# Fitting a nanobody to a bacterial CAP domain

How do you bind a surface that mixes greasy side chains with carboxylates and amides? Covering the hydrophobic groups is favorable, but each polar group buried along with them gives up water and needs a new partner. That is the problem at this site on a CAP domain-containing protein from a Flavobacteriaceae bacterium.

Target sequence: MSKKLLFLALPLLFFLSSWSGDKPVYTFTADEVSVSNQLIDMVNDYRLSIGLDALKRCKIADDLAAEHTYYMASQGQISNDHFENRLETLENKKDIEDISENMGYGNSAEETMEAYLNNVWLKVNVEGDYTCTGVAVKKDQNGKYYFTQIFYK

Starting nanobody (VHH, 121 residues): QVQLQESGGGLVQAGGSLRLSCAASRSIIGNIRGNWYRQPPGMQRELVATIFVGGVTDYADSVKGRFTISRDRARNTVYLQMNSLKPEDTGVYYCNAQIYNSGTGEVDSYWGQGTQVTVSS

Here is the predicted structure of the unmutated complex.
């Protein structure tokens, strides 16, 4: 497979994976995917630096984050709306112990990570006893990103 | 808005047990700091127990080892298990929830109406 086919397939893979589910198709640009990867890496770098285990990126958390990030972008503000639905979706998987979520609106993954660490209500989730995380990011017309991050065990 | 409803209070003999429940009107239990307060007769309301986001708990010295705070996400409920009750545990017990609102960046605080616990000797 050529290097150009790999670049073209990356947006198609996101599009195809979203299309094959029972939910609306959520698509993300390469930039948005990169920013989401950066945020997960920063969270895990921080966790390791304080002696915690790194979180695994889990598909169901990514899918729930995608749905909520699209919702927040459509509303033009961050919120915890529909948390009950996200919890129910995860609880249909056996034996989850806990869930939490962080939302953000900012210029970069770096800015969002800084906001996490400077707010005790967000920081507690970064430091929480979880095993899985998922992130989705959507850029708006102002060039800023909506972030949803879900944590669960 | 979140509504909190306490239940499980009543009259109990010293040394007995009660379990208080605090039901929330919506599914928010994973994103809250849950508190139980009590108001003994003729006294100020005092913090008894806290359950933090992530499940860490904390207790007033007077109830440590006897009381346990917990939660059940499926039922949107926070509990206070009270064992080895003493007459000095008598009072009105209030549930309180603190919720971080991502949209405003503020902490919203909600109170139940209270449930009476009476411990007779």
């Amino acid at each position: 497979m050529s290097k150009k086919l790999l670049f073209l397939a990356l947006p198609l893979l996101f599009f195809l994976s979203s299309w094959s589910g029972d939910k609306p198709v959520y698509t993300f640009t390469a930039d948005e995917v990169s920013v989401s990867n950066q945020l997960i890496d920063m969270v895990n770098d921080y966790r390791l630096s304080i002696g915690l285990d790194a979180l695994k990126r889990c598909k169901i958390a990514d899918d729930l984050a995608a749905e909520h990030t699209y919702y927040m972008a459509s509303q033009g503000q961050i919120s915890n709306d529909h948390f009950e639905n996200r919890l129910e979706t995860l609880e249909n998987k056996k034996d989850i112990e806990d869930i939490s979520e962080n939302m953000g609106y900012g210029n970069s993954a770096e800015e969002t990570m800084e906001a996490y660490l400077n707010n005790v209500w967000l920081k507690v989730n970064v430091e929480g006893d979880y095993t899985c995380t998922g992130v989705a990011v959507k850029k708006d017309q102002n060039g800023k990103y909506y972030f949803t991050q879900i944590f669960y065990k | 808005q979140v509504q909190l409803q306490e239940s499980g209070g009543g009259l109990v003999q010293a040394g007995g047990s009660l379990r208080l429940s605090c039901a929330a009107s919506r599914s928010i239990i994973g994103n809250i700091r849950g508190n139980w307060y009590r108001q003994p007769p003729g006294m100020q309301r005092e913090l008894v127990a806290t359950i933090f986001v992530g499940g860490v708990t904390d207790y007033a010295d007077s109830v440590k080892g006897r009381f346990t705070i917990s939660r059940d996400r499926a039922r949107n409920t926070v509990y206070l298990q009270m064992n080895s009750l003493k007459p000095e545990d008598t009072g009105v017990y209030y549930c309180n929830a603190q919720i971080y609102n991502s949209g405003t960046g503020e902490v919203d605080s909600y109170w139940g109406q209270g449930t009476q616990v009476t411990v007779s000797s």

All structures and effects on binding here come from computational prediction, with nothing measured. Numbering is sequential along each chain and follows no antibody scheme. Each mutant is built on the best design so far, the current lead, and compared with it.

## 1. Asn31Gly and Tyr100His

Following Asn31Gly and Tyr100His, predicted binding is greatly reduced. In the starting design, CDR1 Asn31 only grazes the target, while CDR3 Tyr100 hydrogen-bonds to target Asn119 and rests against Trp121 and Leu122. The mutant cannot be placed reliably. A smaller, more polar histidine may cover that hydrophobic patch poorly, and glycine may loosen CDR1, but their effects cannot be separated.

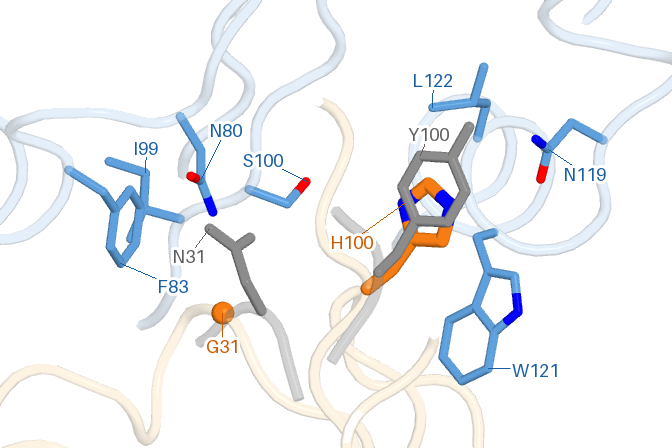
Tyr100His and Asn31Gly near target Asn80, Asn119 and Trp121, with old side chains gray, new ones orange and target residues blue. Throughout, dashed lines are the polar contacts of just the one model drawn; a bond that most other predictions lack is treated as absent in the text.

## 2. Asn31Gln

In the modelled complex, Asn31Gln is a roughly affinity-neutral change. Asparagine brushes target Asn80, Ser100 and Glu101, whereas glutamine, one methylene longer, reaches target Phe83. That contact brings no clear benefit, and the starting design remains the current lead.

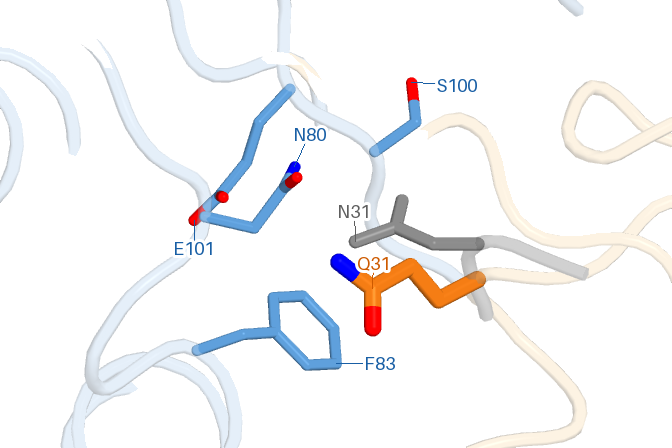
Asn31Gln beside target Asn80, Phe83, Ser100 and Glu101.

## 3. Asn31Tyr and Ser102Thr

After Asn31Tyr and Ser102Thr, the binder shows a large loss in predicted affinity. CDR3 Ser102 normally lies against target Ser79 and Met103, hydrogen-bonding to target Asn80 through both backbone and side chain. Threonine's branch might disturb this arrangement, or tyrosine might crowd position 31. With no dependable structure for the mutant, both remain guesses.

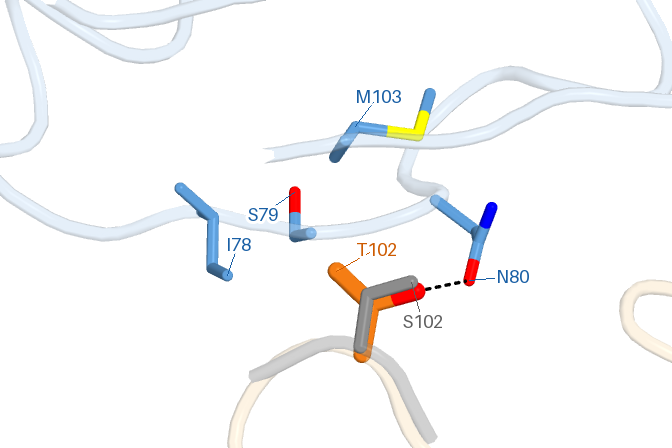
Ser102Thr with target Ile78, Ser79, Asn80 and Met103.

## 4. Asn31Ser

With Asn31Ser, the nanobody is expected to bind less readily. Serine keeps no stable contact where asparagine has light ones with target Asn80, Ser100 and Glu101. Since glutamine is tolerated, the position probably benefits from an amide or from the extra reach.

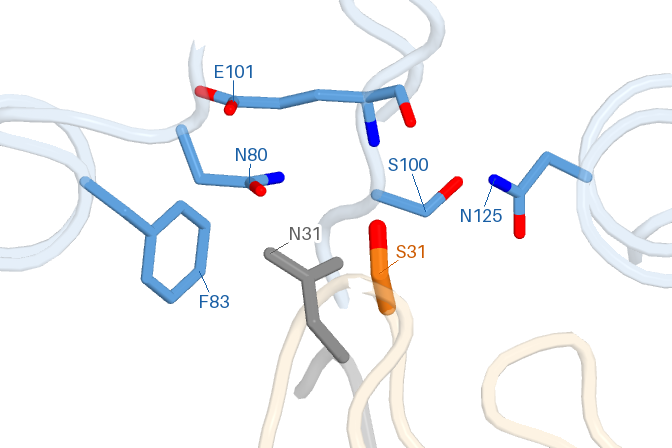
Asn31Ser near target Asn80, Ser100 and Glu101.

## 5. Ser27Gly and Arg33Lys

The Ser27Gly, Arg33Lys mutant performs on par with the current lead in the predictions. Binder position 27 loosens its contact with target Glu84, as does position 33 with target Trp121. The nanobody shifts, bringing its Val53 onto Trp121 while losing the salt bridge from its Arg71 to target Asp98 and hydrogen bonds to target Glu97 and Asn80. New packing may offset the lost polar contacts. Neither edit is kept.

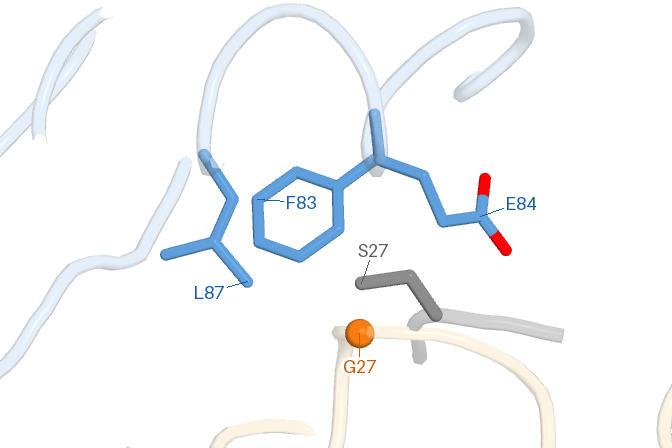
Ser27Gly beside target Phe83, Glu84 and Leu87.

## 6. Ile29Asp and Ser102Tyr

Ile29Asp and Ser102Tyr are predicted to leave the nanobody binding more tightly. CDR1 Ile29 has no lasting contact, but Asp29 meets target Phe83. Binder Tyr102 retains serine's backbone hydrogen bond to target Asn80 and extends its packing to target Ile78, Asn80, Asn102 and Leu122. It also hydrogen-bonds to target Asn102 and the backbone of target Glu101 and Met103.

A ring tipped with a hydroxyl plausibly suits this mixed surface, covering nonpolar atoms while satisfying polar ones, although neither edit is tested alone. Both enter the current lead.

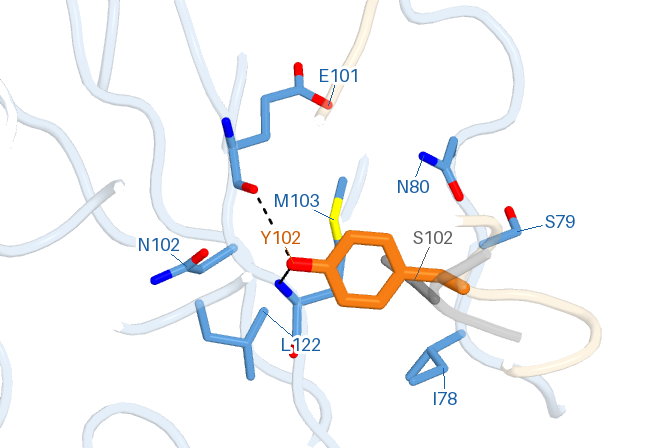
Ser102Tyr among target Ile78, Asn80, Glu101, Asn102, Met103 and Leu122.

## 7. Gly54Val and Tyr100Met

Following Gly54Val and Tyr100Met, computed binding falls sharply, and no trustworthy pose emerges. In the current lead, the backbone of CDR2 Gly54 hydrogen-bonds to target Asp98, Asp129 and Tyr130, a close approach that valine could obstruct. Methionine also removes binder Tyr100's ring from target Trp121 and its hydrogen bond to Asn119. Either edit could be responsible.

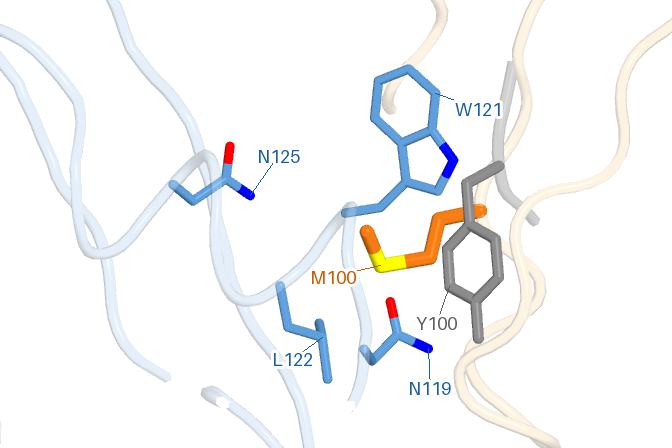
Tyr100Met near target Asn119, Trp121 and Leu122.

## 8. Tyr100Phe

For the modelled complex, Tyr100Phe is about neutral for affinity. Phenylalanine still sits against target Trp121 but lacks the hydroxyl that bonds to target Asn119. Binder Arg73 also loses its hydrogen bond to the backbone of target Glu97. The ring therefore seems to matter more than the hydroxyl. The current lead keeps tyrosine.

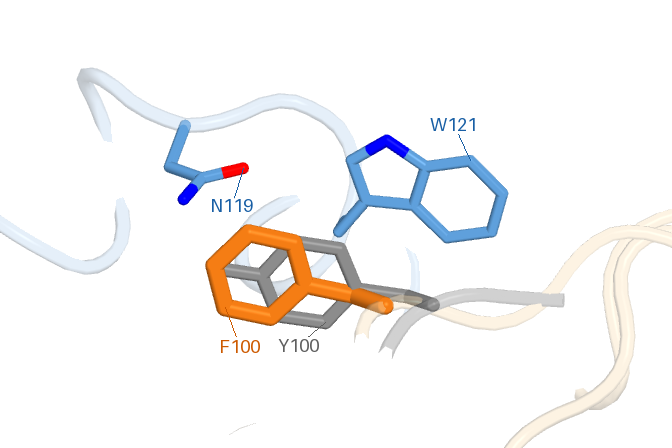
Tyr100Phe with target Asn119 and Trp121.

## 9. Arg33Tyr and Gly103Val

After Arg33Tyr and Gly103Val, predicted affinity drops far below that of the current lead. Beforehand, binder Arg33 leans on target Trp121, and binder Gly103 skims target Gln77, Ile78 and Ser79. A rigid ring may not fit where flexible arginine does, or valine may restrict CDR3, but the mutant's placement is too uncertain to tell.

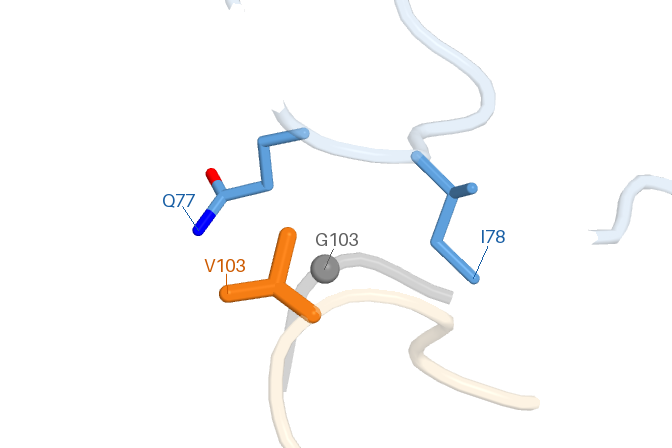
Gly103Val beside target Gln77 and Ile78.

## 10. Gln98Glu

Carrying Gln98Glu, the nanobody is predicted to bind more readily. This CDR3 residue contacts target Trp121 both before and after, so the contacts do not explain the gain. The edit adds negative charge with almost no change in shape, which might help position binder Arg33 against the same tryptophan. Glu98 joins the current lead.

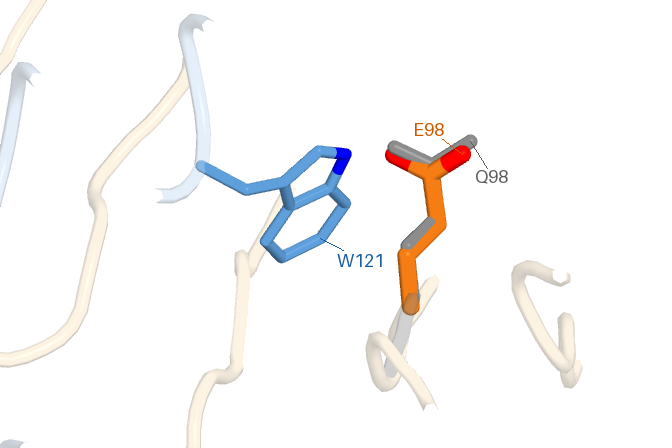
Gln98Glu next to target Trp121.

## 11. Asp29His, Arg33Ser and Phe52Ile

The mutant combining Asp29His, Arg33Ser and Phe52Ile performs far worse than the current lead in the model. Binder His29 still meets target Phe83, but Ser33 no longer holds target Trp121. In CDR2, Phe52 covers target Val120, Trp121 and Val124, while isoleucine reaches only Val124.

Elsewhere, binder Glu98 leaves Trp121, binder Val56 leaves Val124, and binder Gly54 loses its bond to target Asp129. Uncovering this hydrophobic helix is a likely cause, though no single edit can be blamed.

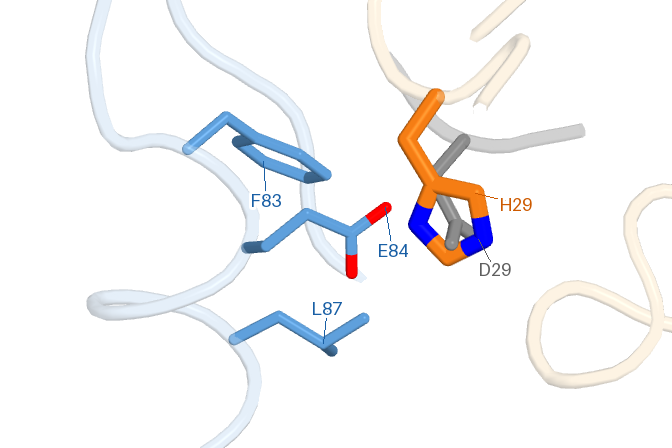
Asp29His near target Phe83, Glu84 and Leu87.

## 12. Glu98Asp, Tyr102Glu and Val107Phe

Glu98Asp, Tyr102Glu and Val107Phe are expected to leave the nanobody binding much less tightly. In the current lead, binder Glu98 and Val107 both touch target Trp121, so shortening one and enlarging the other could spoil that fit. Replacing binder Tyr102 also puts a charge where a ring covers target Ile78, Met103 and Leu122. These are inferences, since no reliable complex is predicted.

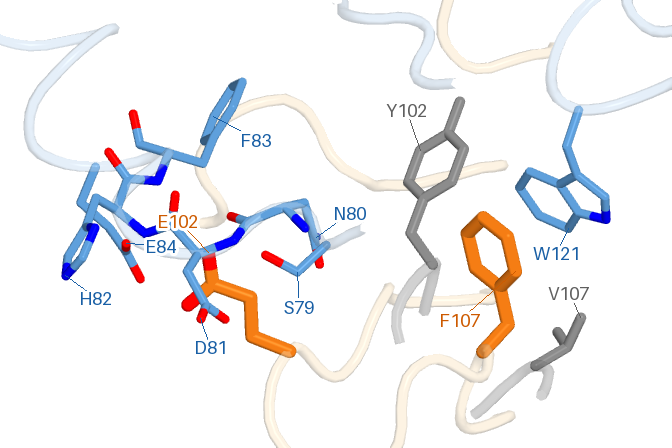
Tyr102Glu and Val107Phe, laid onto the earlier design's pose, with target Ser79, Asn80, Phe83 and Trp121.

## 13. Asp29Ser, Ile32Val and Val53Asn

Following Asp29Ser, Ile32Val and Val53Asn, predicted binding is essentially unaltered. Binder Ser29 keeps the contact with target Phe83 and adds Glu84, while position 32 stays at the fringe of target Trp121. Binder Asn53 trades valine's packing against target Ser100 for glancing contacts there and nearby. Small gains and losses may cancel, and the edits are not retained.

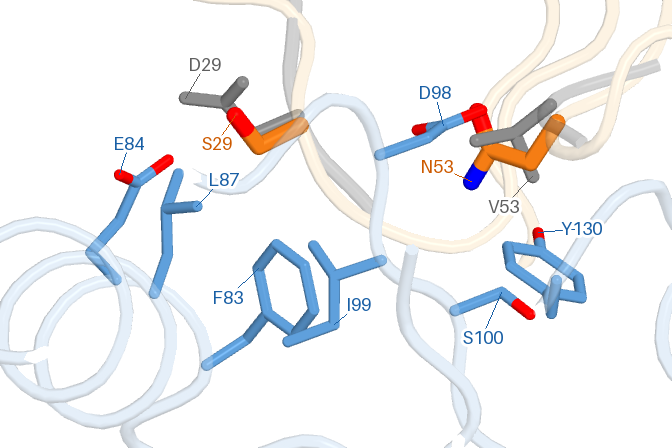
Val53Asn and Asp29Ser with target Phe83, Glu84, Asp98, Ser100 and Tyr130.

## 14. Asp58Thr

In the computed complex, Asp58Thr is a strongly affinity-reducing change. Neither side chain makes a persistent target contact, yet binder Phe52 comes away from target Val120 and Trp121, and binder Gly54 loses its hydrogen bond to target Asp98. A salt bridge gained between binder Arg26 and target Glu84 does not compensate. Asp58 may act indirectly, by supporting the shape of CDR2.

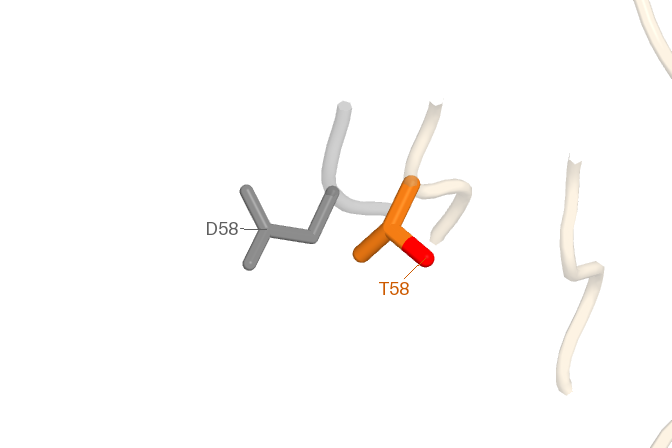
Asp58Thr, with no target residue close enough to be drawn.

## 15. Arg33Leu, Gly54Met and Val56His

After Arg33Leu, Gly54Met and Val56His, the binder shows a steep loss in modelled affinity and has no well-defined pose. These positions normally supply packing against target Trp121 (Arg33), the CDR2 backbone hydrogen bonds (Gly54), and packing against target Val124 and Glu127 (Val56). Added bulk could hold CDR2 off the surface, although losing arginine may matter too.

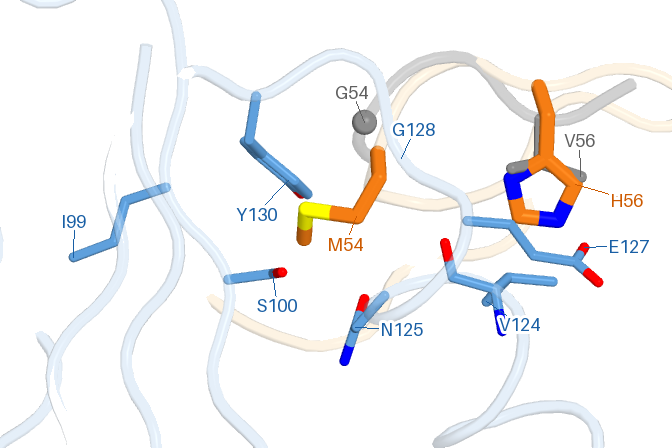
Gly54Met and Val56His, laid onto the earlier design's pose, near target Val124, Glu127 and Tyr130.

## 16. Gly54Asn and Val107Trp

With Gly54Asn and Val107Trp, the nanobody is predicted to bind far less readily, and its position on the target is unresolved. Even a polar side chain may not fit where binder Gly54 approaches target Asp98, Asp129 and Tyr130. Equally, tryptophan may be too large for valine's place against target Trp121.

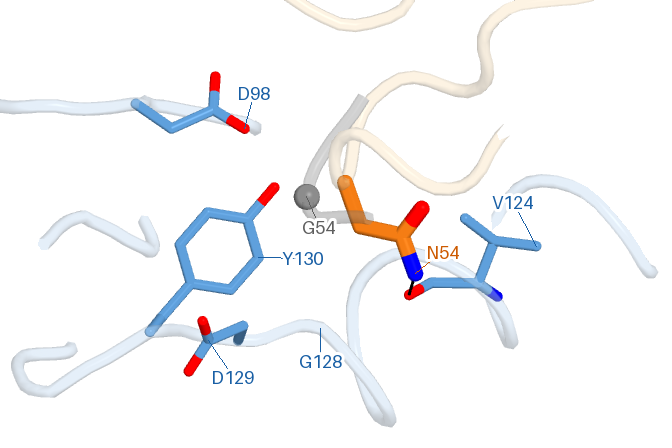
Gly54Asn among target Asp98, Gly128, Asp129 and Tyr130.

## 17. Ile28Asp, Gly55Ser and Gly103Glu

The Ile28Asp, Gly55Ser, Gly103Glu mutant performs better than the current lead in the predictions. From positions with no stable contact before, binder Asp28 now grazes target Phe83 and Glu84, and binder Ser55 grazes target Asp98. Binder Glu103 brushes target Gln77 as well as Ile78.

Meanwhile, binder Asn31 loses a hydrogen bond to the backbone of target Glu101, and binder Tyr102 loses packing against target Ser79 and Asn102. The contacts offer no clear reason for the gain. All three edits are carried forward.

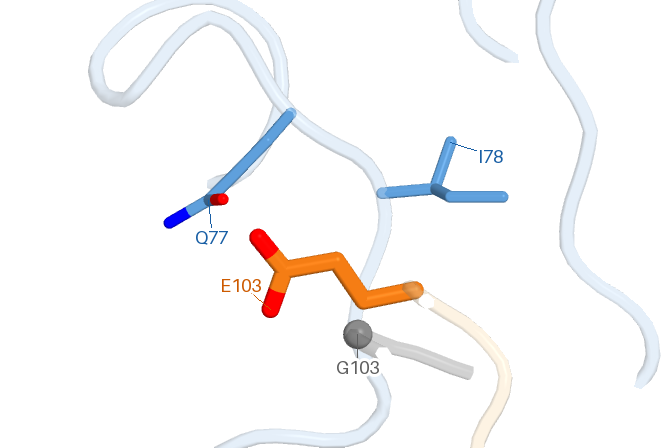
Gly103Glu beside target Gln77 and Ile78.

## 18. Asp29Ser and Val53Asn

Asp29Ser and Val53Asn are predicted to leave the nanobody binding less tightly. Binder position 29 stays in light contact with target Asn80 and Phe83. Binder Asn53 keeps the packing against target Ser100 and adds a hydrogen bond to target Asn125. Binder Asn31 also gains a bond to Asn125, and binder Glu103 one to target Gln77.

These contacts do not explain the loss, though new hydrogen bonds may fail to repay the cost of shedding water. The same edits are neutral in mutant 13, alongside Ile32Val on an earlier lead, so context appears to matter.

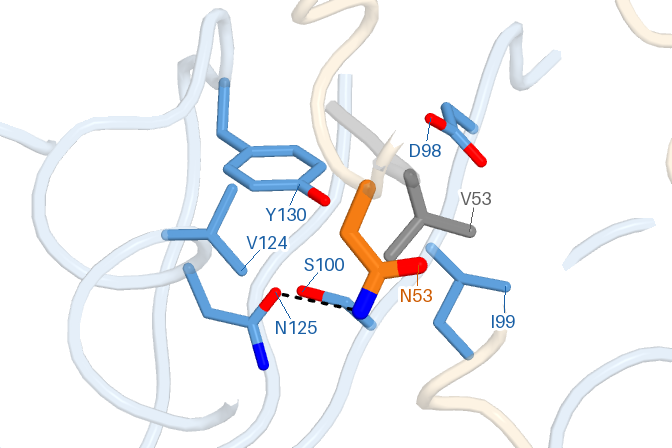
Val53Asn near target Ser100, Val124, Asn125 and Tyr130.

## The resulting design and what this target wants

The best design overall is mutant 17, predicted to bind far better than the start. It carries Ile28Asp, Ile29Asp, Gly55Ser, Gln98Glu, Ser102Tyr and Gly103Glu.

Final sequence: QVQLQESGGGLVQAGGSLRLSCAASRSDDGNIRGNWYRQPPGMQRELVATIFVGSVTDYADSVKGRFTISRDRARNTVYLQMNSLKPEDTGVYYCNAEIYNYETGEVDSYWGQGTQVTVSS

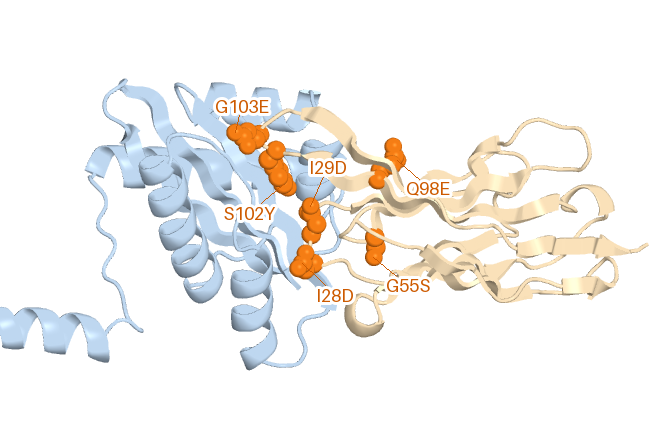
The whole final complex, with the target pale blue, the binder pale orange and side chains that differ from the start as orange spheres.

The predictions favor surrounding target Trp121, here with binder Asn31, Arg33, Phe52, Glu98, Tyr100 and Val107. They prefer glutamate over glutamine at 98, the only gain traced to a single edit. Tyrosine or phenylalanine serves at 100, an amide does better than serine at 31, and a long basic side chain appears to suit 33.

In CDR2, the favored designs keep Phe52 and Val56 against target Val124, Asp58 in support, and Gly54 bonding through its backbone to target Asp98, Asp129 and Tyr130. Framework Arg71 and Arg73 pair with the charge of target Asp98. In CDR3, Tyr102 combines packing against target Asn80 and Met103 with a hydrogen bond to the backbone of target Glu101. Acidic or small polar side chains are accepted at peripheral binder positions 28, 29, 55 and 103.

The predictions argue against stripping side chains from around target Trp121, swapping binder Asp58 for threonine, or replacing binder Gly54, although that glycine is only ever changed alongside other edits. They favor preserving the hydrophobic cover and the close fit of CDR2 over simply adding hydrogen bonds.